# Point mutations in a minibinder designed against PhoU

The target is the bacterial phosphate-specific transport system accessory protein PhoU.

Target sequence: MAQQHDDNQHIVKSYDDEINSLQRRIIQMGGLVEKQVSEAIRALKDRDVEVAARVIDQDDQVDQMEEAIDKEAIRLLATRQPMAVDLRLIAMALKISNDLERIGDYATNMARRSISLAKQPPLKPLYTIPHMAQISQAMVKQILDAYVARDSEQAMAAWHRDDEVDQLYDSLFRELMTYMLEDPRHIPTCVDLLAAAKHVERIGDHACNIAEKVHYMVHGERINRMPRRAQRKDGERADAASGPDR

Starting binder sequence: GREEEIRDTKRFIRGLEQGKMTARDVRRYLAANADGDQSYLNAAKAMAYEKSDQEFLNFLKGMLAQLEQ

The two are predicted to dock like this:
């Protein structure tokens, strides 16, 4: 039942508490996903099957956090009639939680590749994958810090780093192609390494998506990137052995 | 999965051996049809850009041997 006095301080604080609670859920989910990325990178670098198994086992928790965020965001939209700024915050919570879940999925897939690699003879040390992973991990941390601070400039700084990951992927791909041509026995290891590197690149992509949503959340308008986005994304990466869904 | 990749690789090898396909034909097929779960076929797609039909055929045979282990 709506009343003329529903605007009292208690009602306003309850609504503000619910918005803050939703954002705290995003931060908690982000922390778990950041840990998964860090551990997946470690599992890959060290070929540590035990760490990889933990990353895989914890993915259900990420999925559960996304479901909880989705339910709460939908409830707020349905029951609270949020105004323009609050509407952006709630809508972006839905989108950001989806991107976080995707990042968790790719971390899990990296962990699975590290288990497969542990069964294979090591290739010579490759510095490119650790370098790509460091950048993508830093991007994830940076966009989460930017979300907490509502700092669009910090988010966009992370957004600009995605080109570095893409260029490293292209370089890695050409190096591994040489190994595969020299000896077919290298193919399973090279395929696993390329898949792991692709997962790292996808983590960077989703970090960029979150950065864009932080920008929108703060400013109420999308960045004007149609010419740049079209020039950068699929055309540049499609030649790097991306699948049909690129 | 793995079985689908084996099946497709065998089909490409047969097509190339019979002269019914070129590396370009395989590349075009994979660009339209391969997905992220098909790690071996994604490597094959890229190899098809770089190599002659015979070199590509040799790569696919080596790749198939590894897939079937």
């Amino acid at each position: 039942m709506a009343q003329q006095h529903d605007d009292n301080q208690h009602i306003v604080k309850s609504y503000d508490d619910e918005i803050n609670s939703l954002q705290r859920r995003i931060i908690q989910m982000g922390g778990l996903v950041e840990k998964q990325v860090s551990e997946a990178i470690r599992a890959l670098k060290d070929r540590d099957v035990e760490v990889a198994a933990r990353v895989i086992d914890q993915d259900d928790q990420v999925d559960q956090m996304e479901e909880a965020i989705d339910k709460e965001a939908i409830r707020l939209l349905a029951t609270r009639q949020p105004m323009a700024v609050d509407l952006r915050l709630i809508a972006m919570a839905l989108k950001i939680s989806n991107d976080l879940e995707r990042i968790g999925d790719y971390a899990t897939n990296m962990a699975r590749r590290s288990i497969s690699l542990a069964k294979q003879p090591p290739l010579k040390p490759l510095y490119t994958i650790p370098h790509m992973a460091q950048i993508s991990q830093a991007m994830v941390k940076q966009i989460l810090d930017a979300y907490v601070a509502r700092d669009s400039e910090q988010a966009m700084a992370a957004w600009h780093r995605d080109d570095e990951v893409d260029q490293l992927y292209d370089s890695l791909f050409r190096e591994l192609m040489t190994y595969m041509l020299e000896d077919p026995r290298h193919i399973p290891t090279c395929v696993d390494l390329l898949a792991a590197a692709k997962h790292v690149e996808r983590i960077g992509d989703h970090a960029c998506n979150i950065a864009e949503k932080v920008h929108y959340m703060v400013h109420g308008e999308r960045i004007n990137r149609m010419p740049r986005r079209a020039q950068r994304k699929d055309g540049e990466r499609a030649d790097a052995a991306s699948g049909p869904d690129r | 999965g793995r079985e689908e990749e084996i099946r497709d690789t065998k089909r490409f090898i047969r097509g190339l051996e019979q002269g019914k396909m070129t590396a370009r034909d395989v590349r075009r097929y994979l660009a339209a049809n391969a997905d992220g779960d098909q790690s071996y076929l994604n490597a094959a797609k890229a190899m098809a850009y770089e190599k002659s039909d015979q070199e590509f055929l040799n790569f696919l045979k080596g790749m198939l041997a590894q897939l079937e282990q």

All structures and statements about binding come from computed models of the interface, and none has been tested experimentally.

## 1. Ala43Val

Ala43Val, in binder helix 3, is predicted to strengthen binding relative to the starting design. Alanine only grazes target Val191, whereas valine rests against both Met180 and Val191, and the binder shifts its position. The branched side chain probably fills space on this hydrophobic surface that a methyl group leaves empty. The mutation is carried forward.

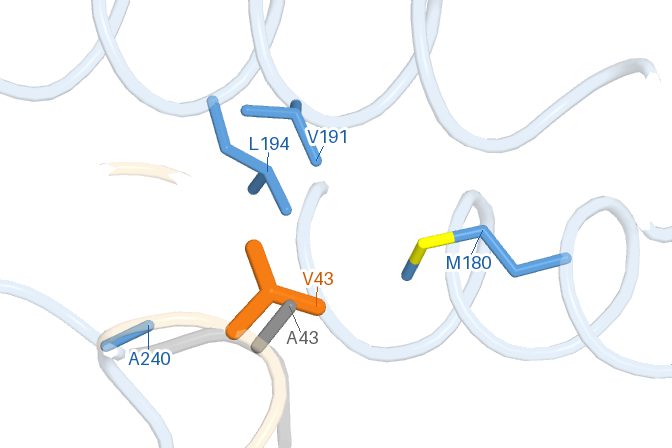
Ala43Val, with the old side chain in gray, the new one in orange, and target Met180, Val191, Leu194 and Ala240 in blue. In every panel, a dashed line is a polar contact in that particular model; a bond that most other predictions lack is treated as absent in the text.

## 2. Gly36Glu

Adding Gly36Glu, in a binder loop, is predicted to strengthen binding further. Glycine makes only marginal contact with target Ser242. With the binder again repositioned, glutamate forms a hydrogen bond to target Tyr106 and a salt bridge with Arg202, suggesting that its carboxylate complements a polar site glycine cannot reach. This mutant becomes the best design so far.

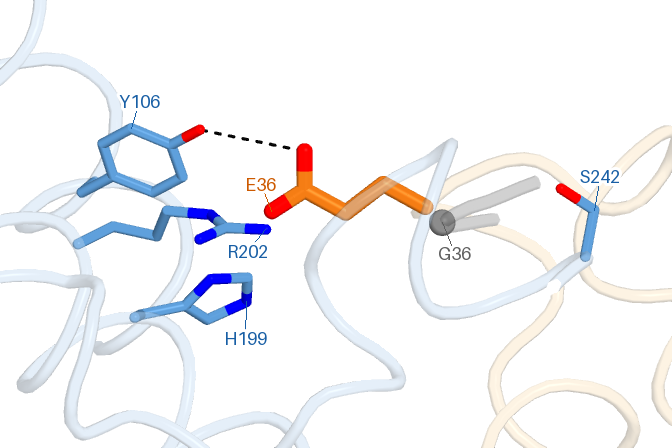
Gly36Glu with target Tyr106, His199, Arg202 and Ser242.

## 3. Gln66Glu

In binder helix 4, Gln66Glu is predicted to weaken binding and is not kept. Both side chains lie against target Pro184, Arg185 and Pro188, and binder Tyr49 gains contact with target Arg237, so the contacts alone do not explain the loss. A carboxylate may be costly to desolvate beside the prolines, particularly as no salt bridge to Arg185 appears.

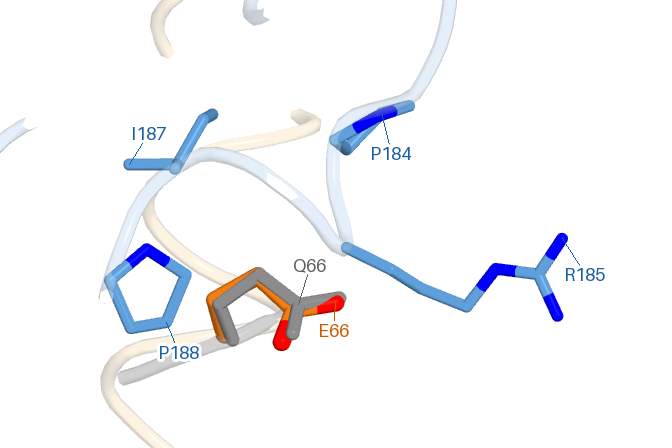
Gln66Glu with target Pro184, Arg185, Ile187 and Pro188.

## 4. Val43Trp

Val43Trp is predicted to weaken binding greatly. Valine sits against target Met180 and Val191, but the tryptophan mutant cannot be placed reliably on the target. The indole ring is probably too large for the space beside binder helix 3, and Val43 stays.

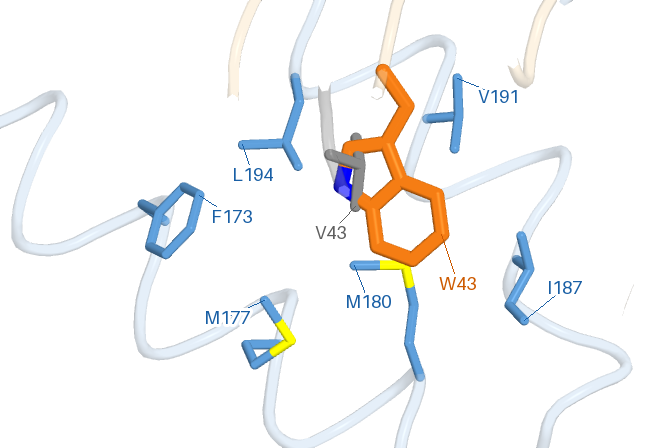
Val43Trp with target Phe173, Met177, Met180, Ile187, Val191 and Leu194.

## 5. Arg28Leu

Arg28Leu, in binder helix 2, leaves predicted binding about the same. Neither side chain holds a steady contact with the target in this comparison. The binder moves and its Met47 gains contact with target Leu181, without evident benefit. Arg28 is retained.

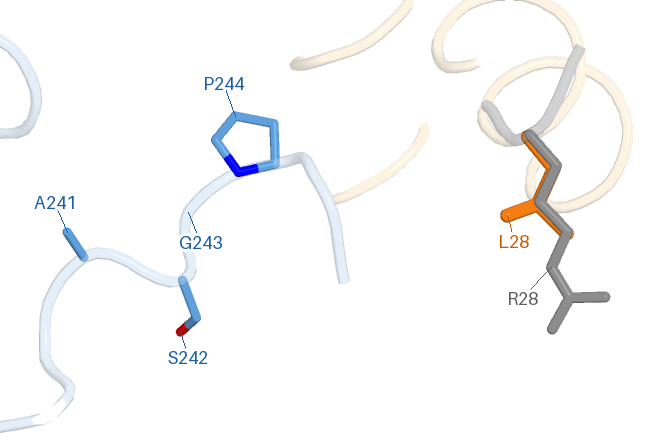
Arg28Leu with target Ala241, Ser242, Gly243 and Pro244.

## 6. Ala46Gln

The helix 3 mutation Ala46Gln is predicted to strengthen binding. Alanine contacts target Phe173; glutamine preserves that contact and also lies against target Tyr169, forming a hydrogen bond to it. Glutamine seems suited to this aromatic patch because its methylene groups can rest on the rings while its amide finds a polar partner. Gln46 joins Val43 and Glu36 in the best design so far.

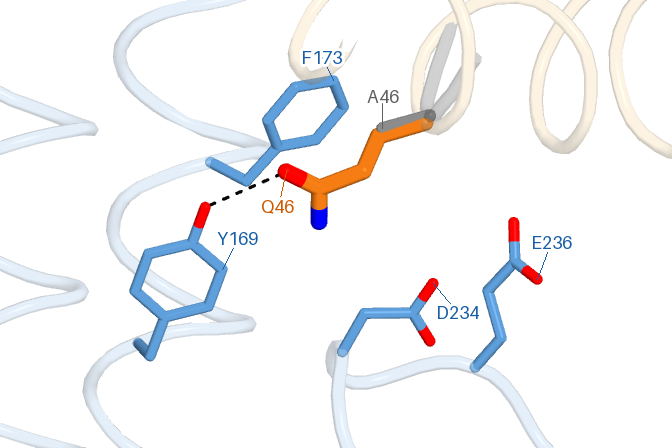
Ala46Gln with target Tyr169, Phe173, Asp234 and Glu236.

## 7. Tyr40Trp

Little change in binding is predicted for Tyr40Trp, in binder helix 3. Tyrosine covers target Ile187 and Val191, and tryptophan extends this coverage to Pro188. The smaller aromatic ring apparently serves this hydrophobic patch equally well, and Tyr40 is kept.

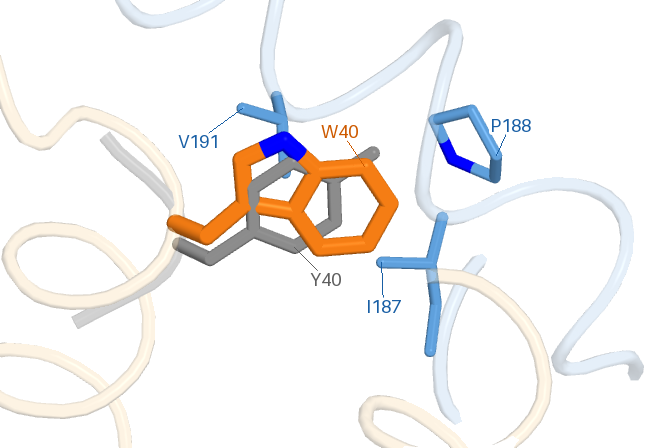
Tyr40Trp with target Ile187, Pro188 and Val191.

## 8. Tyr49Val

Tyr49Val, also in helix 3, is predicted to be neutral. Tyrosine only brushes target Glu236 and Ala240, and valine has no persistent partner on the target. Those peripheral contacts therefore seem to contribute little. The mutation is not adopted.

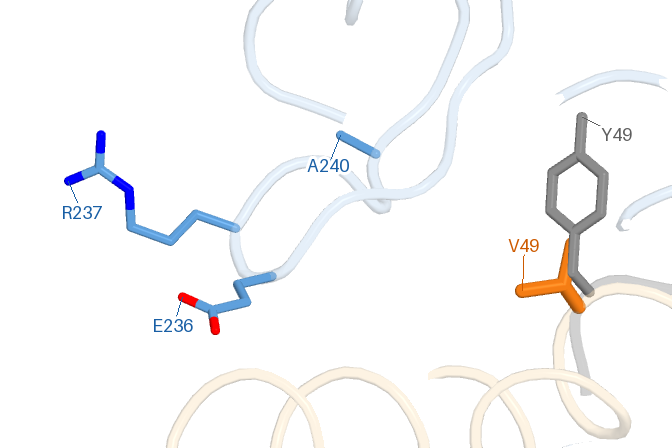
Tyr49Val with target Glu236, Arg237 and Ala240.

## 9. Ala31Leu

With Ala31Leu in binder helix 2, predicted binding is essentially unchanged. Neither residue engages the target consistently, so the added hydrophobic bulk appears to go unused. Elsewhere, the hydrogen bond from binder Gln46 to target Tyr169 is lost at no clear cost. Ala31 stays.

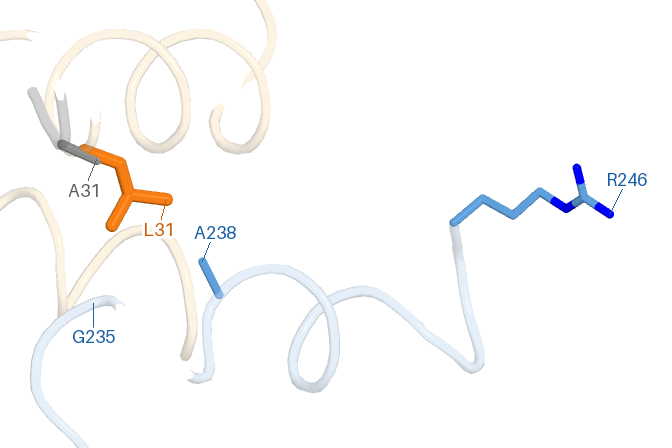
Ala31Leu with target Gly235, Ala238 and Arg246.

## 10. Gln66Ser

Gln66Ser is predicted to weaken binding sharply and is discarded. Glutamine reaches from binder helix 4 across target Pro184 and Pro188. Serine still meets Pro188 but trades the packing against Pro184 for a hydrogen bond to its backbone. That bond probably cannot compensate for the surface a longer side chain covers.

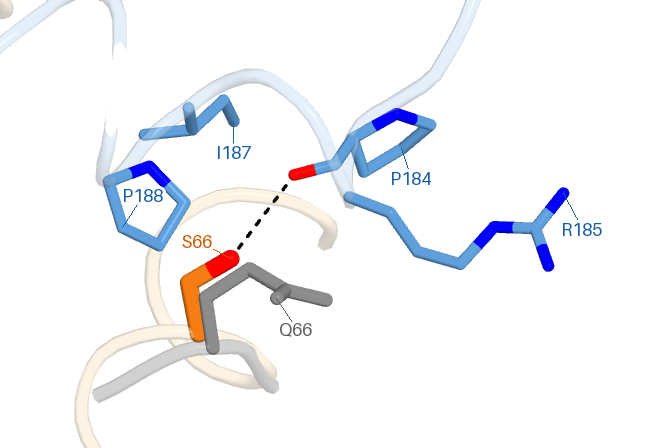
Gln66Ser with target Pro184, Arg185, Ile187 and Pro188.

## 11. Arg24Met

The Arg24Met mutant is predicted to bind about as well as the best design so far. This helix 2 position makes no lasting target contact, whether charged or hydrophobic, and Arg24 is retained. Binder Gln46 again loses its hydrogen bond to target Tyr169, suggesting that its benefit does not rest on that bond alone.

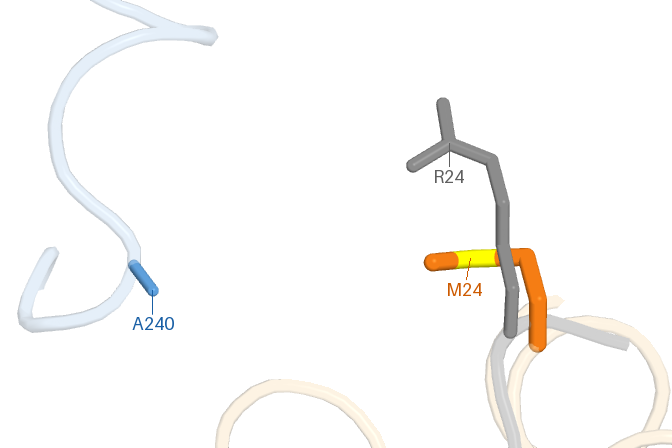
Arg24Met with target Ala240.

## 12. Gly62Tyr

Gly62Tyr, in binder helix 4, is predicted to weaken binding severely. Glycine lies just within reach of target Pro184 and Ile187, while the mutant yields no dependable model of the complex. A rigid ring may not fit where the helix approaches the target so closely. The mutation is dropped.

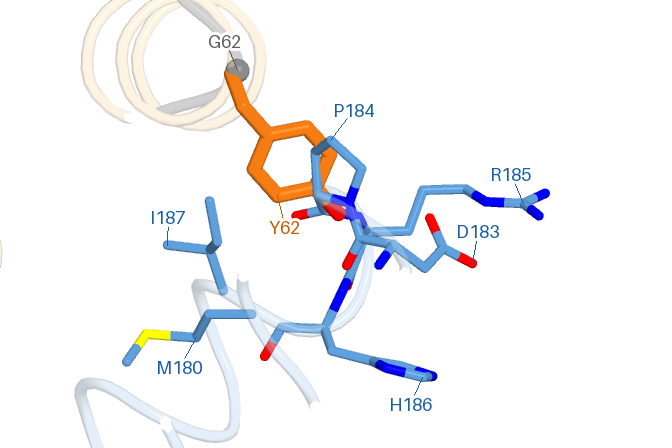
Gly62Tyr laid onto the earlier design's pose, with target Met180, Asp183, Pro184, Arg185, His186 and Ile187.

## 13. Gln66Met

Gln66Met has no appreciable effect on predicted binding. Methionine preserves glutamine's contacts with target Pro184 and Pro188 and adds Arg185, while binder Arg28 comes close to the like-charged target Arg246. Taken with the glutamate and serine mutants, this suggests that position 66 favors a fairly long, uncharged side chain. Gln66 is kept.

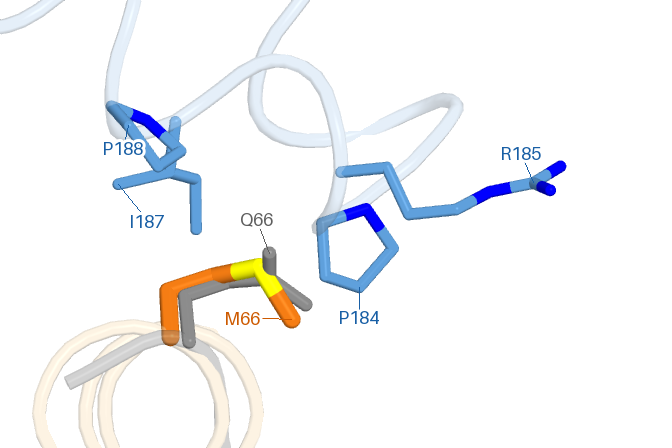
Gln66Met with target Pro184, Arg185, Ile187 and Pro188.

## 14. Gly62Met

Predicted binding holds steady with Gly62Met. Where glycine skims target Pro184 and Ile187, methionine settles against Leu181 and Pro184. Binder Gln66 gains contact with target Ile187, but binder Phe59 loses target Leu181, so the changes may cancel. A flexible chain seems to be accommodated where tyrosine is not. Gly62 remains.

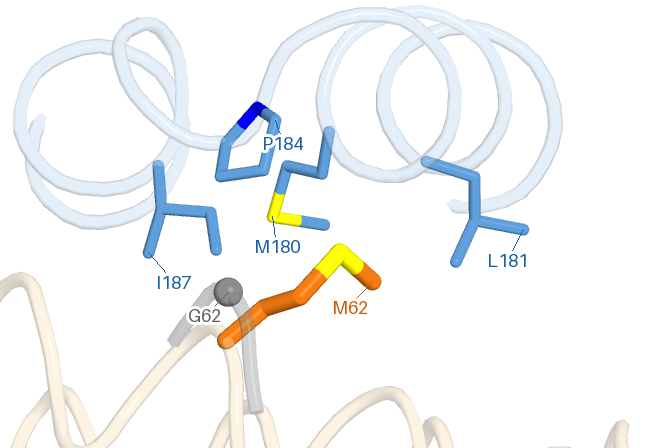
Gly62Met with target Met180, Leu181, Pro184 and Ile187.

## 15. Val43Met

Val43Met is predicted to weaken binding and is not carried forward. In the best design so far, valine contacts target Met180, Val191 and Leu194. Methionine meets the same residues, so a change of partners is not the explanation. The series suggests a tight preference for size and shape, with alanine too small, methionine too long or flexible, and tryptophan much too bulky.

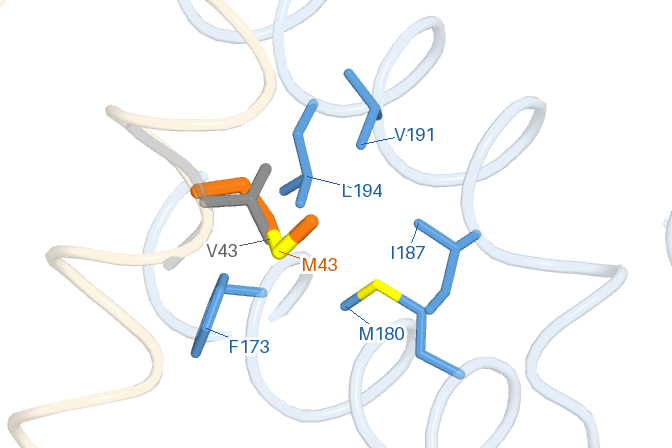
Val43Met with target Phe173, Met180, Ile187, Val191 and Leu194.

## 16. Lys45Glu

The charge reversal Lys45Glu, in binder helix 3, makes little difference to predicted binding. Lysine has only a glancing contact with target Glu236, and glutamate finds no stable partner. Charge at this edge of the interface appears unimportant, and Lys45 stays.

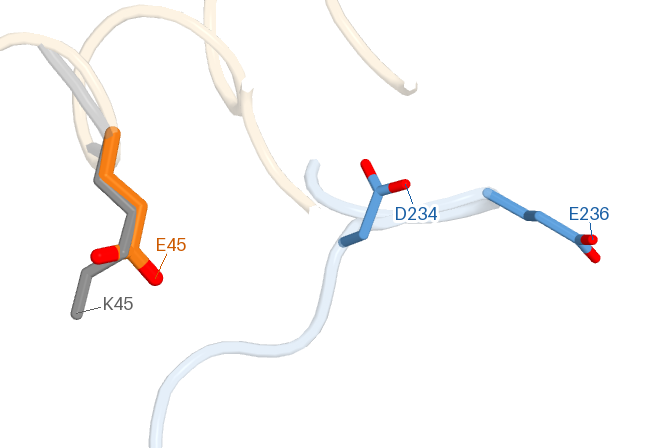
Lys45Glu with target Asp234 and Glu236.

## 17. Glu50Gln

Glu50Gln, in binder helix 3, is predicted to neither strengthen nor weaken binding appreciably. Both residues lean on target Met177, a contact that probably depends on their similar shape more than on charge. Glu50 is retained.

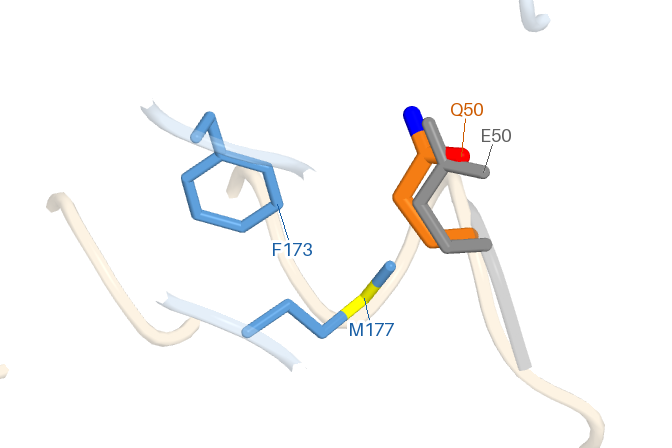
Glu50Gln with target Phe173 and Met177.

## 18. Arg28Asp

Arg28Asp, in binder helix 2, leaves predicted binding much as it is and is not adopted. Arginine contacts target Asp245 in the best design so far, whereas aspartate makes no sustained contact and the binder shifts. As leucine is also tolerated, this position seems to contribute little.

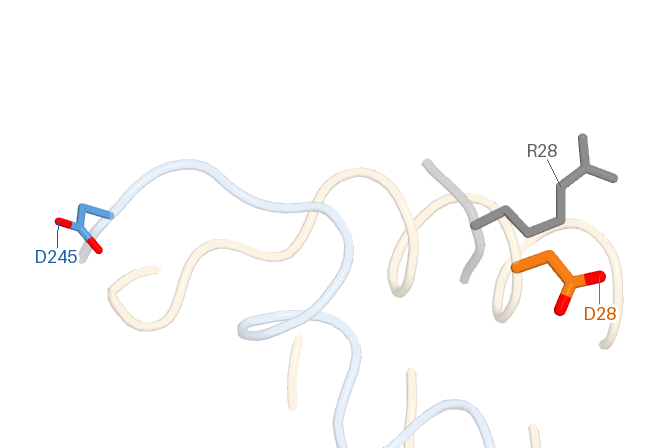
Arg28Asp with target Asp245.

## Final design and preferences of the target

The best design overall is Gly36Glu+Ala43Val+Ala46Gln. Its interface is modelled with confidence, and it is predicted to bind far more strongly than the starting design.

Final binder sequence: GREEEIRDTKRFIRGLEQGKMTARDVRRYLAANADEDQSYLNVAKQMAYEKSDQEFLNFLKGMLAQLEQ

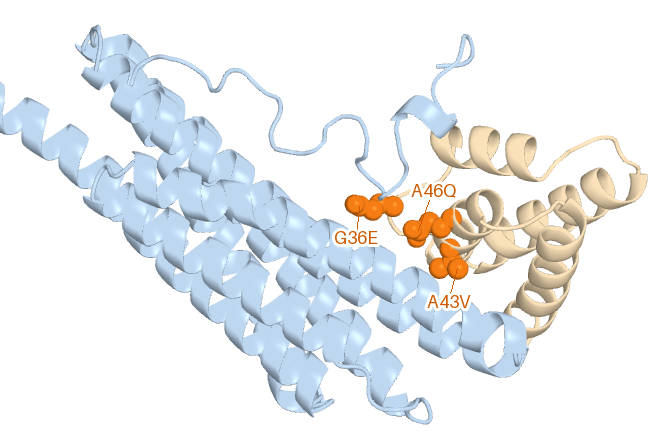
The final complex, with the target in pale blue, the binder in pale orange, and side chains that differ from the start as orange spheres.

The predictions favor a binder whose helices 3 and 4 cover the hydrophobic helical surface of PhoU. Binder position 43 calls for a compact nonpolar side chain, with valine the best of those tried against target Met180, Val191 and Leu194. Either tyrosine or tryptophan at binder position 40 covers target Ile187 and Val191. Binder Met47, Phe59 and Met63, which are not varied, extend the nonpolar contact over target Met177, Met180, Leu181 and Ile187.

Around this core, the models favor glutamate at binder position 36, facing target Tyr106 and Arg202, and glutamine at 46, against target Tyr169 and Phe173. Binder Ser39 also forms a hydrogen bond to target Arg113. Position 66 suits a long, neutral side chain, glutamine or methionine, across target Pro184 and Pro188.

The mutations tried at binder positions 24, 28, 31, 45, 49 and 50 offer no predicted gain. The predictions argue against serine or glutamate at 66, methionine at 43, and bulky aromatic rings at 43 or 62.